Mutations of an antibody Fv modelled against a Paenibacillus transcriptional activator domain

A tyrosine, lying between a proline and a histidine in a short loop, was the most distinctive residue of the site examined here. The target was a bacterial transcriptional activator domain-containing protein from an unclassified Paenibacillus, possibly a single domain of it, and the binder was an antibody Fv. All structures, and all gains, losses and neutral effects, were computational estimates rather than measurements.

Target sequence: MTKAVNTYQRIVELHPYHEPGYLALMEFYNRLGELSFVQEQNEKLRSLLWQDLKLTPSPKVERWYANWKRLYT

Starting design: VH: EVQLVESGGGLVQPGGSLRLSCAASEFSFSNSIMSWVRQAPGKGLEWVSVIYNVRDTEYADSVKGRFTISRDNSKNTLYLQMNSLRAEDTGVYYCARDYHERLDYWGQGTLVTVSS VL: DIQMTQSPSSLSASVGDRVTITCQASQDISDFLNWYQQKPGKAPKLLIFDASTLQTGVPSRFSASGSGTDFTFTISSLQPEDIATYYCHQYAQYPTTFGQGTRLEIK

Predicted structure:
Amino acid sequence: MTKAVNTYQRIVELHPYHEPGYLALMEFYNRLGELSFVQEQNEKLRSLLWQDLKLTPSPKVERWYANWKRLYT
Amino acid sequence: EVQLVESGGGLVQPGGSLRLSCAASEFSFSNSIMSWVRQAPGKGLEWVSVIYNVRDTEYADSVKGRFTISRDNSKNTLYLQMNSLRAEDTGVYYCARDYHERLDYWGQGTLVTVSS
Amino acid sequence: DIQMTQSPSSLSASVGDRVTITCQASQDISDFLNWYQQKPGKAPKLLIFDASTLQTGVPSRFSASGSGTDFTFTISSLQPEDIATYYCHQYAQYPTTFGQGTRLEIK
């Protein structure tokens, strides 16, 4: 649990709609085995995009999460 | 189809100001992320700014503090207020719809010339 | 900031030729990279997003690949209407940045 996690967390805080930041954070938590945090980031992004922009996450993020979920559920 | 039309460009002296407008139609403007991209004569593309909603924005370092992106959702219009203009700000300014970091529709641009 | 370097800066090719343009990022950008075409006097047009996905309506002679720092864009059989400048664009982090462009001409 390192400077890299804190860096990605800061990036999504500063750029809350920027999907690459969330995807990087989810990929990092996945490598650490922090599976609930992967889910939390996806839910945070999805909720924020919908509430503020009426937008769902990109197909790229949706596919990543769907594939990840299939592997770990 | 998505339509974006820029206006407000022109000749201005260094230190001056201009306000660019981008009239949008044929899509849900209020739910859309919008960006400005510029192109100096004979040069490449440079991202300038993005606006996610009326509050949340990002800027290129070269324009931060001098340019302000804004929107009026009731008029389907995007704005770029440009202050303290410099010669290097000369170029064609495009507005674009930003869909998941893809600039999938662009206006035809408006020319800004900053010259004595 | 992430610098994007395209190669070559310009090229000429004949109709029917296979054309390849490369783009190199100064740091790992995963596949957060798009390709744009700008014909003379016109606004840019999105061709390819997320390194390799064709935008709707883009001819299949256009393709691209890559991940990390090295990306390629290919026109399999050059057509006269492909005269344009081509730009790569990273969106991995702000500020998002374009390559300097590759000017493509027909011999």
């Amino acid at each position: 649990m390192t400077k890299a996690v804190n860096t990605y967390q800061r990036i999504v805080e500063l750029h809350p709609y920027h999907e690459p930041g969330y995807l990087a954070l989810m990929e990092f938590y996945n490598r650490l085995g922090e599976l609930s945090f992967v889910q939390e980031q996806n839910e945070k992004l999805r909720s924020l995009l919908w509430q503020d922009l009426k937008l769902t996450p990109s197909p790229k993020v949706e596919r990543w999460y769907a594939n990840w979920k299939r592997l770990y559920t | 189809e998505v339509q974006l039309v820029e206006s407000g460009g022109g000749l201005v002296q260094p230190g001056g100001s201009l306000r660019l407008s981008c009239a949008a139609s044929e899509f849900s403007f209020s739910n859309s992320i919008m960006s400005w991209v510029r192109q100096a004569p004979g040069k490449g593309l440079e991202w300038v700014s993005v606006i996610y909603n009326v509050r949340d924005t990002e800027y290129a370092d070269s324009v931060k503090g001098r340019f302000t992106i804004s929107r009026d959702n009731s008029k389907n219009t995007l704005y770029l207020q440009m202050n303290s203009l410099r010669a290097e700000d000369t170029g064609v300014y495009y507005c674009a719809r930003d869909y998941h970091e893809r600039l999938d529709y662009w206006g035809q641009g408006t020319l800004v010339t900053v010259s004595s | 900031d992430i610098q994007m370097t395209q190669s070559p800066s310009s090229l000429s090719a004949s109709v029917g030729d296979r054309v390849t343009i490369t783009c190199q990022a100064s740091q790992d950008i995963s596949d957060f990279l798009n390709w744009y075409q700008q014909k003379p006097g016109k606004a840019p047009k999105l061709l390819i997003f997320d390194a390799s996905t064709l935008q709707t309506g883009v001819p299949s002679r256009f393709s691209a690949s890559g991940s990390g720092t090295d990306f390629t864009f290919t026109i399999s059989s050059l057509q006269p209407e492909d005269i344009a400048t081509y730009y790569c664009h990273q969106y991995a982090q702000y500020p998002t940045t374009f390559g300097q462009g590759t000017r493509l001409e027909i011999k």

HC and LC mark the binder's heavy and light chains, each numbered sequentially, and residues without a prefix belong to the target. The tyrosine, Y17, lay in a loop running from H15 to H18. The site also included a second loop, L55 to S58, and neighbouring helical residues, among them E19, P20, L49, L53 and K60. Each step was applied to, and compared with, the best design so far.

When LC F32L and LC Y91F were introduced, the predicted verdict for binding was a large impairment, and the pair was discarded. LC F32 in CDR-L1 had rested against P20, L23 and K60, while LC Y91 in CDR-L3 had covered P20 and hydrogen-bonded to H18 through its own backbone. The variant could not be placed reliably, so the cost of losing one residue's ring could not be separated from that of losing the other's hydroxyl.

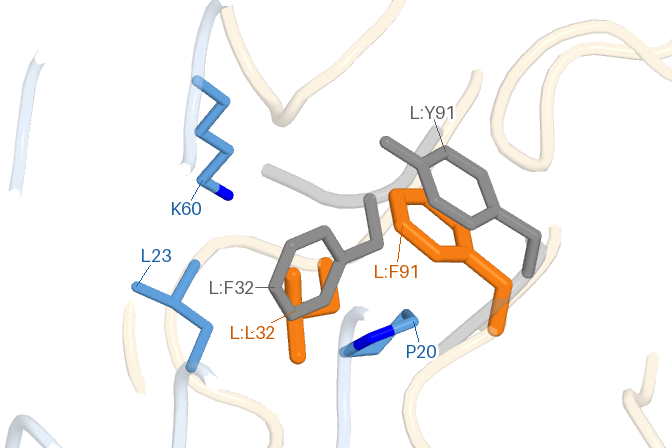
LC F32L and LC Y91F near P20, L23 and K60, with old side chains in gray, new ones in orange and target residues in blue. Only one of the repeated predictions is pictured each time, with dashes for its possible hydrogen bonds; the text counts only contacts that most of the models share.

Once HC D56Y was adopted, the binder was predicted to hold the target more tightly, and the mutation was kept. The CDR-H2 aspartate had contacted only Y17, to which it hydrogen-bonded. Tyrosine gave up that bond but lay against P16 and Y17 and hydrogen-bonded to H15 and the L14 backbone. A large ring with a polar tip appeared to suit a loop that was itself rich in rings.

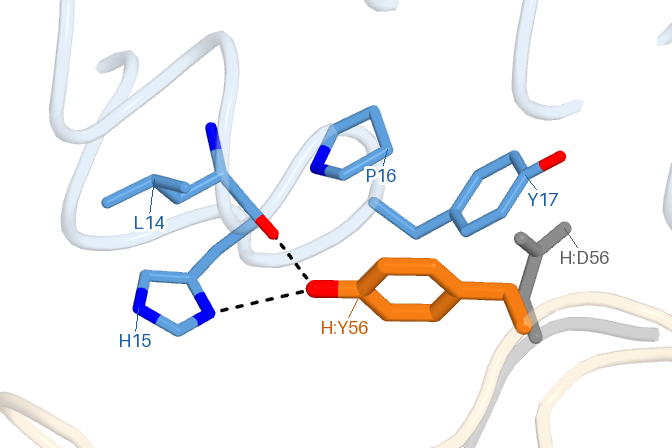
HC D56Y beside L14, H15, P16 and Y17.

HC H100N and LC Y91L, when placed in the best design so far, shifted predicted binding very unfavorably and were dropped. HC H100 in CDR-H3 had hydrogen-bonded to E19 and the T56 backbone and leaned on P57 and S58, while LC Y91 had engaged H18 and P20. No dependable complex emerged. Both mutations removed a ring, which may have left too little surface against the target's prolines.

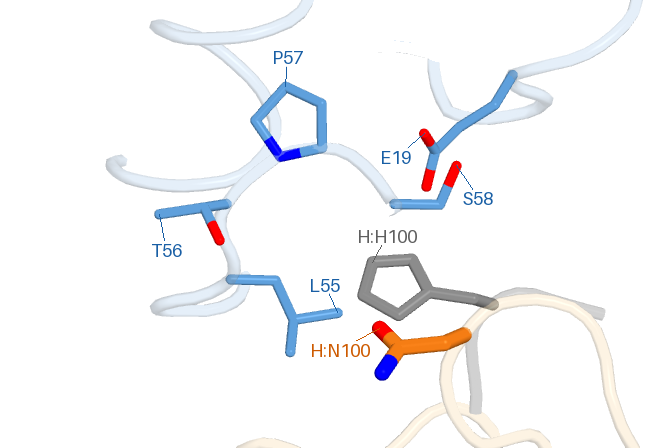
HC H100N, overlaid on the earlier design's pose, with E19 and L55 to S58.

With LC D50W and LC Y94W, the computed verdict was impairment, and neither was retained. The tryptophan at LC 50, in CDR-L2, touched P59 as well as the aspartate's partner, K60. The one at LC 94, in CDR-L3, met H15 and H18 as tyrosine had. These contacts did not explain the loss, although removing a negative charge beside K60 may have contributed.

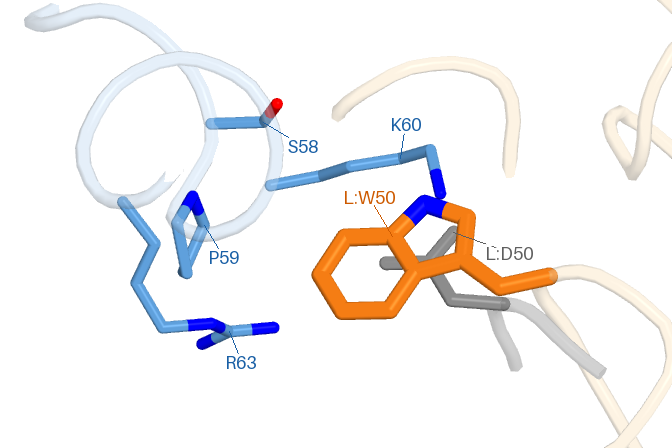
LC D50W near S58, P59, K60 and R63.

The HC Y52I variant was predicted to bind about as before and was not taken forward at this step. The CDR-H2 tyrosine had lain against Y17, and isoleucine touched both Y17 and L53. Nonpolar contact without an aromatic ring seemed sufficient here.

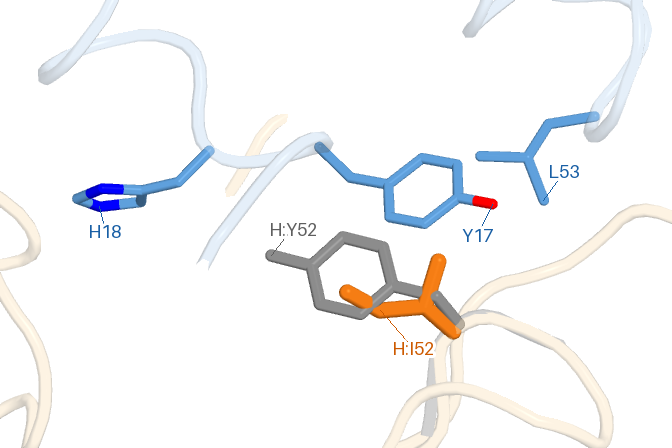
HC Y52I with Y17, H18 and L53.

HC S32P and HC R102K together shifted predicted binding favorably, and both were carried forward. The serine in CDR-H1 had made no lasting contact, whereas proline settled against L53 and L55. In CDR-H3, the arginine had only grazed P59, and lysine had no steady partner. Proline's nonpolar ring against the leucines was a plausible source of the gain, but it was not tested alone.

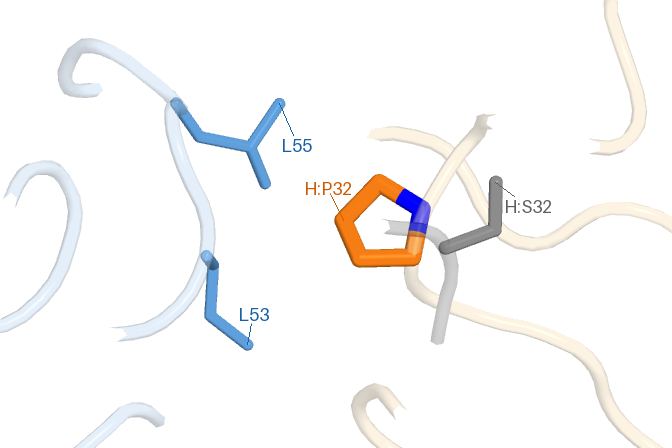
HC S32P next to L53 and L55.

For HC H100R with LC Y94L, the predicted result was impairment, and the pair was rejected. Arginine formed a salt bridge with E19 and kept the bond to the T56 backbone, but lost contact with P57. Leucine at LC 94 still met H15 and H18. Elsewhere, HC N53 reached L53 and HC Y56 reached D52, but HC Y56 lost its bond to H15 and its contact with P16. The new charge pair evidently did not offset the other changes.

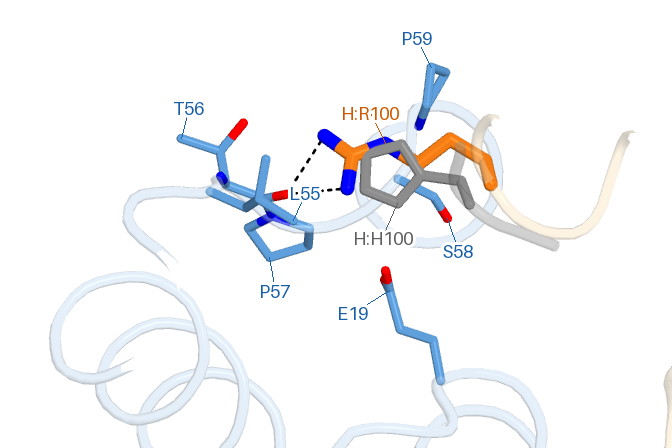
HC H100R with E19 and L55 to P59.

Once HC E58N and HC H100F were in place, the binder was predicted to bind much more tightly, and this became the best design so far. Phenylalanine gave up the histidine's hydrogen bonds and nestled among E19, L49, L55, P57 and S58. In CDR-H2, asparagine merely brushed H15, to which the glutamate had hydrogen-bonded, and HC N53 gained a bond to Y17. The pocket around HC 100 seemed to reward hydrophobic filling despite the presence of E19, though this step could not apportion the credit.

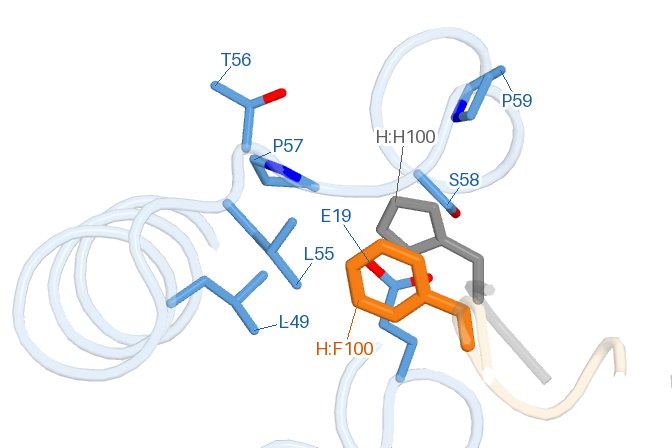
HC H100F with E19, L49 and L55 to P59.

LC D31P, placed in that design, sharply lowered predicted binding and was discarded. The CDR-L1 aspartate had formed a salt bridge with K60, and without it the binding position became uncertain. Proline removed the charge and restricted the backbone, and either effect could have been responsible.

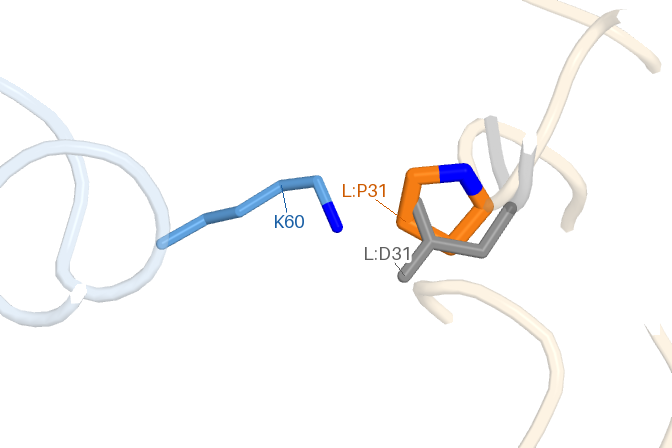
LC D31P, overlaid on the earlier design's pose, near K60.

When HC F100Y was introduced, the modelled verdict was impairment, so phenylalanine stayed. Tyrosine hydrogen-bonded to the T56 backbone, kept P57 and S58 and reached P59, but lost E19, L49 and L55. The added hydroxyl apparently drew the ring away from the leucines, and the hydrogen bond did not compensate.

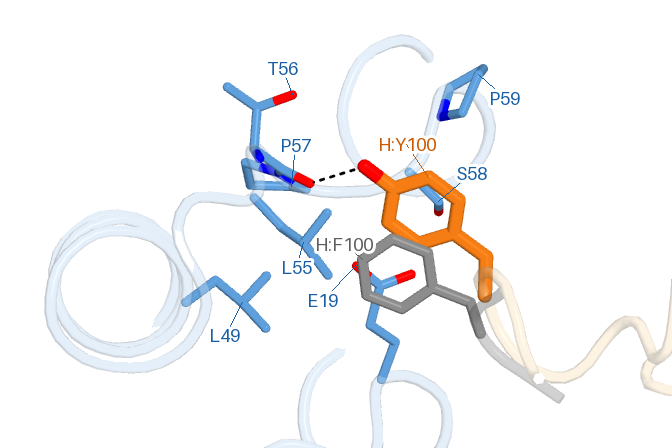
HC F100Y with E19, L49 and L55 to P59.

A variant combining HC P32S, HC Y56N, HC F100H and HC L103F was predicted to bind more loosely and was set aside. Asparagine at HC 56 hydrogen-bonded to Y17 but lost L14, H15 and P16. Histidine at HC 100 bonded to E19 and the T56 and S58 backbones but no longer reached L49. HC 32 and HC 103 had no steady contact before or after, and HC I33 gained one with L53. The loss was consistent with a preference for the larger rings at HC 56 and HC 100.

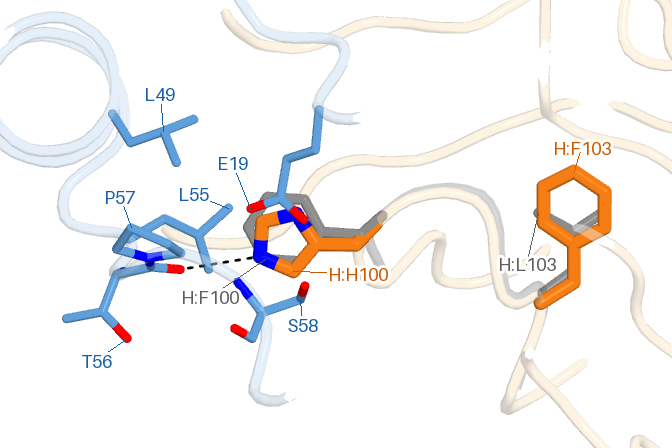
HC F100H and HC L103F, shown with E19, L49 and L55 to S58.

HC Y52I, HC N53G, HC V54D and LC Q93K, applied together, moved predicted binding favorably, and all were kept. Isoleucine retained the tyrosine's contacts with Y17 and L53, while glycine gave up the asparagine's bond to Y17 and only skimmed L53. HC 54 remained without a steady partner, and LC 93 remained marginal to H18. HC P32 regained L53 and L55, and LC D50 came against K60. Since HC Y52I alone had been neutral, the gain may have reflected a subtle reseating of the binder by the combination.

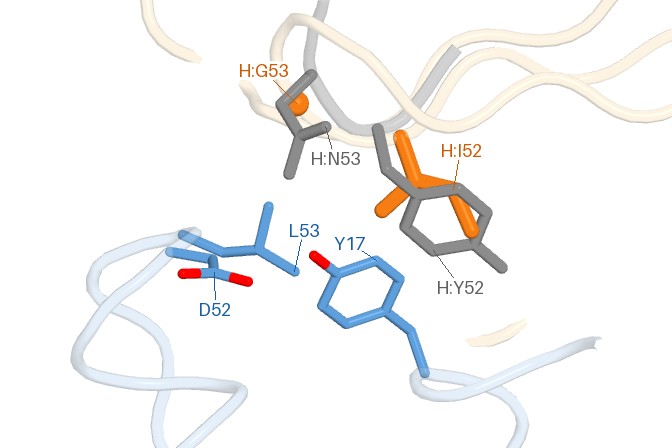
HC Y52I and HC N53G near Y17, D52 and L53.

With HC E101F, the computed verdict was impairment, and the glutamate was retained. This CDR-H3 residue had scarcely reached H18, whereas phenylalanine rested against it. The added contact did not account for the decline, but showed that more contact need not mean better predicted binding.

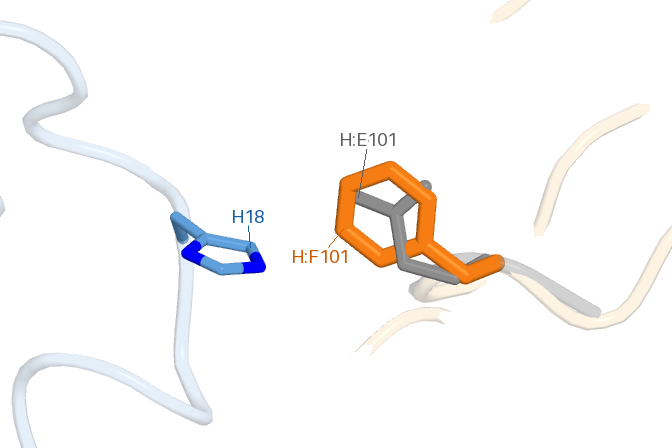
HC E101F beside H18.

Once HC P32D and LC Y94R were introduced, the binder was expected to bind far more loosely, and both were dropped. The proline had lain against L53 and L55, and the tyrosine against H15 and H18. The variant had no well-defined placement. Each mutation put a charge where an uncharged ring had fitted, so either could have been disruptive.

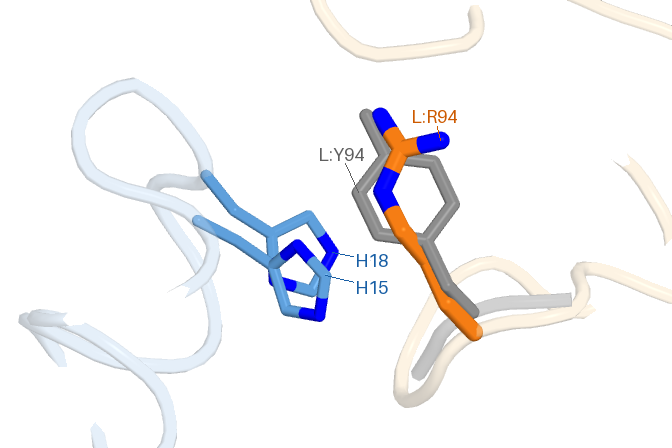
LC Y94R, overlaid on the earlier design's pose, with H15 and H18.

HC N58T and LC D50Y, added to the best design so far, shifted predicted binding strongly unfavorably and were rejected. Threonine brushed H15 as asparagine had, tyrosine kept the aspartate's contact with K60, and HC Y56 gained a bond to the L14 backbone. The contacts offered no explanation, although an acidic group beside K60 had again been removed.

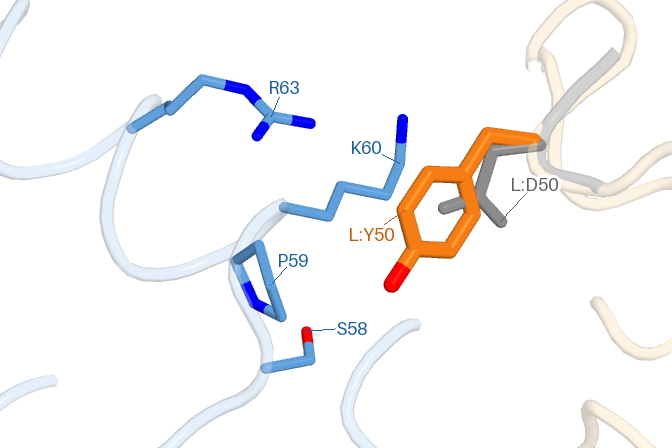
LC D50Y near S58, P59, K60 and R63.

For HC I52M, HC Y99L, LC A92H and LC Y94K together, the predicted verdict was severe impairment, and none was kept. HC I52 had contacted Y17 and L53, and LC Y94 had contacted H15 and H18. HC Y99 had been peripheral to S58 and P59, as had LC A92 to H18 and P20. No trustworthy complex was obtained, and the loss could not be assigned to any one mutation.

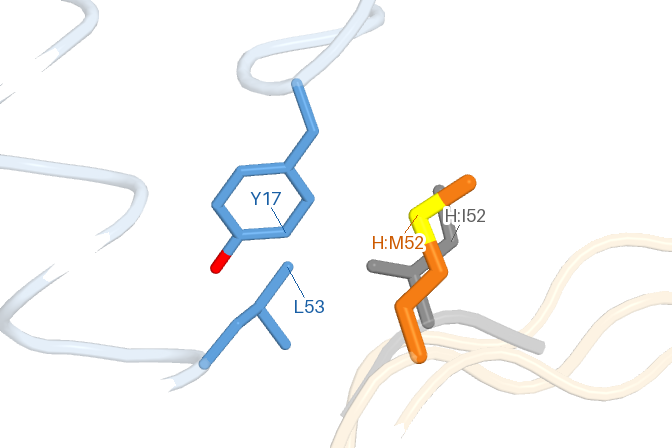
HC I52M with Y17 and L53.

The LC D50T variant was predicted to bind much more loosely and was discarded. The aspartate had lain against K60, and with threonine the binder could not be positioned with confidence. Because a small neutral residue fared poorly on its own, and both aromatic replacements had accompanied losses, charge seemed more relevant than size, although no salt bridge had been seen at this position.

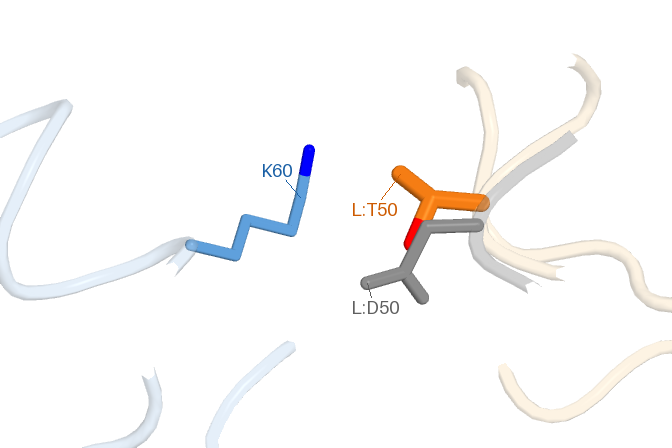
LC D50T near K60.

The best design overall carried HC S32P, Y52I, N53G, V54D, D56Y, E58N, H100F and R102K, together with LC Q93K. Its interface was modelled with confidence, and its predicted binding was far better than that of the starting design.

Final design: VH: EVQLVESGGGLVQPGGSLRLSCAASEFSFSNPIMSWVRQAPGKGLEWVSVIIGDRYTNYADSVKGRFTISRDNSKNTLYLQMNSLRAEDTGVYYCARDYFEKLDYWGQGTLVTVSS VL: DIQMTQSPSSLSASVGDRVTITCQASQDISDFLNWYQQKPGKAPKLLIFDASTLQTGVPSRFSASGSGTDFTFTISSLQPEDIATYYCHQYAKYPTTFGQGTRLEIK

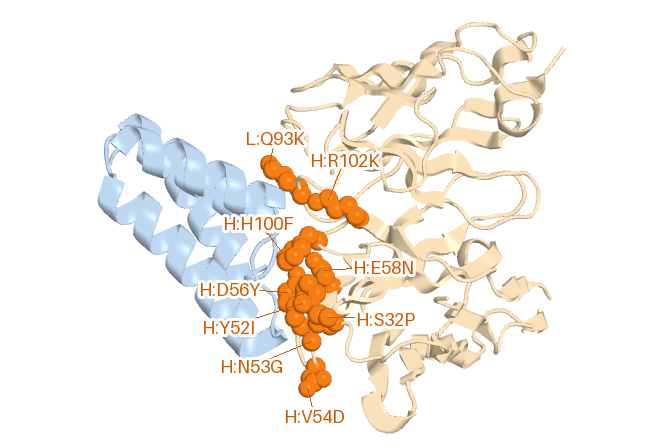
The whole final complex, with the target in pale blue, the binder in pale orange and side chains that differ from the start as orange spheres.

The predictions favored phenylalanine at HC 100, in the pocket formed by E19, L49, L55, P57 and S58, and tyrosine at HC 56, spanning H15 to Y17. Nonpolar residues suited the nearby leucines, with proline at HC 32 against L53 and L55, and isoleucine or tyrosine at HC 52 between Y17 and L53. On the light chain, they favored keeping the aspartates LC D31 and LC D50 beside K60. They also favored keeping LC F32 and LC Y91 over P20 and LC Y94 against H15 and H18, although these aromatic residues were only ever changed in combinations. They argued against trading hydrophobic contact at HC 100 for polar bonds, removing acidic groups near K60, placing charges at HC 32 and LC 94 together, and replacing HC E101 with phenylalanine.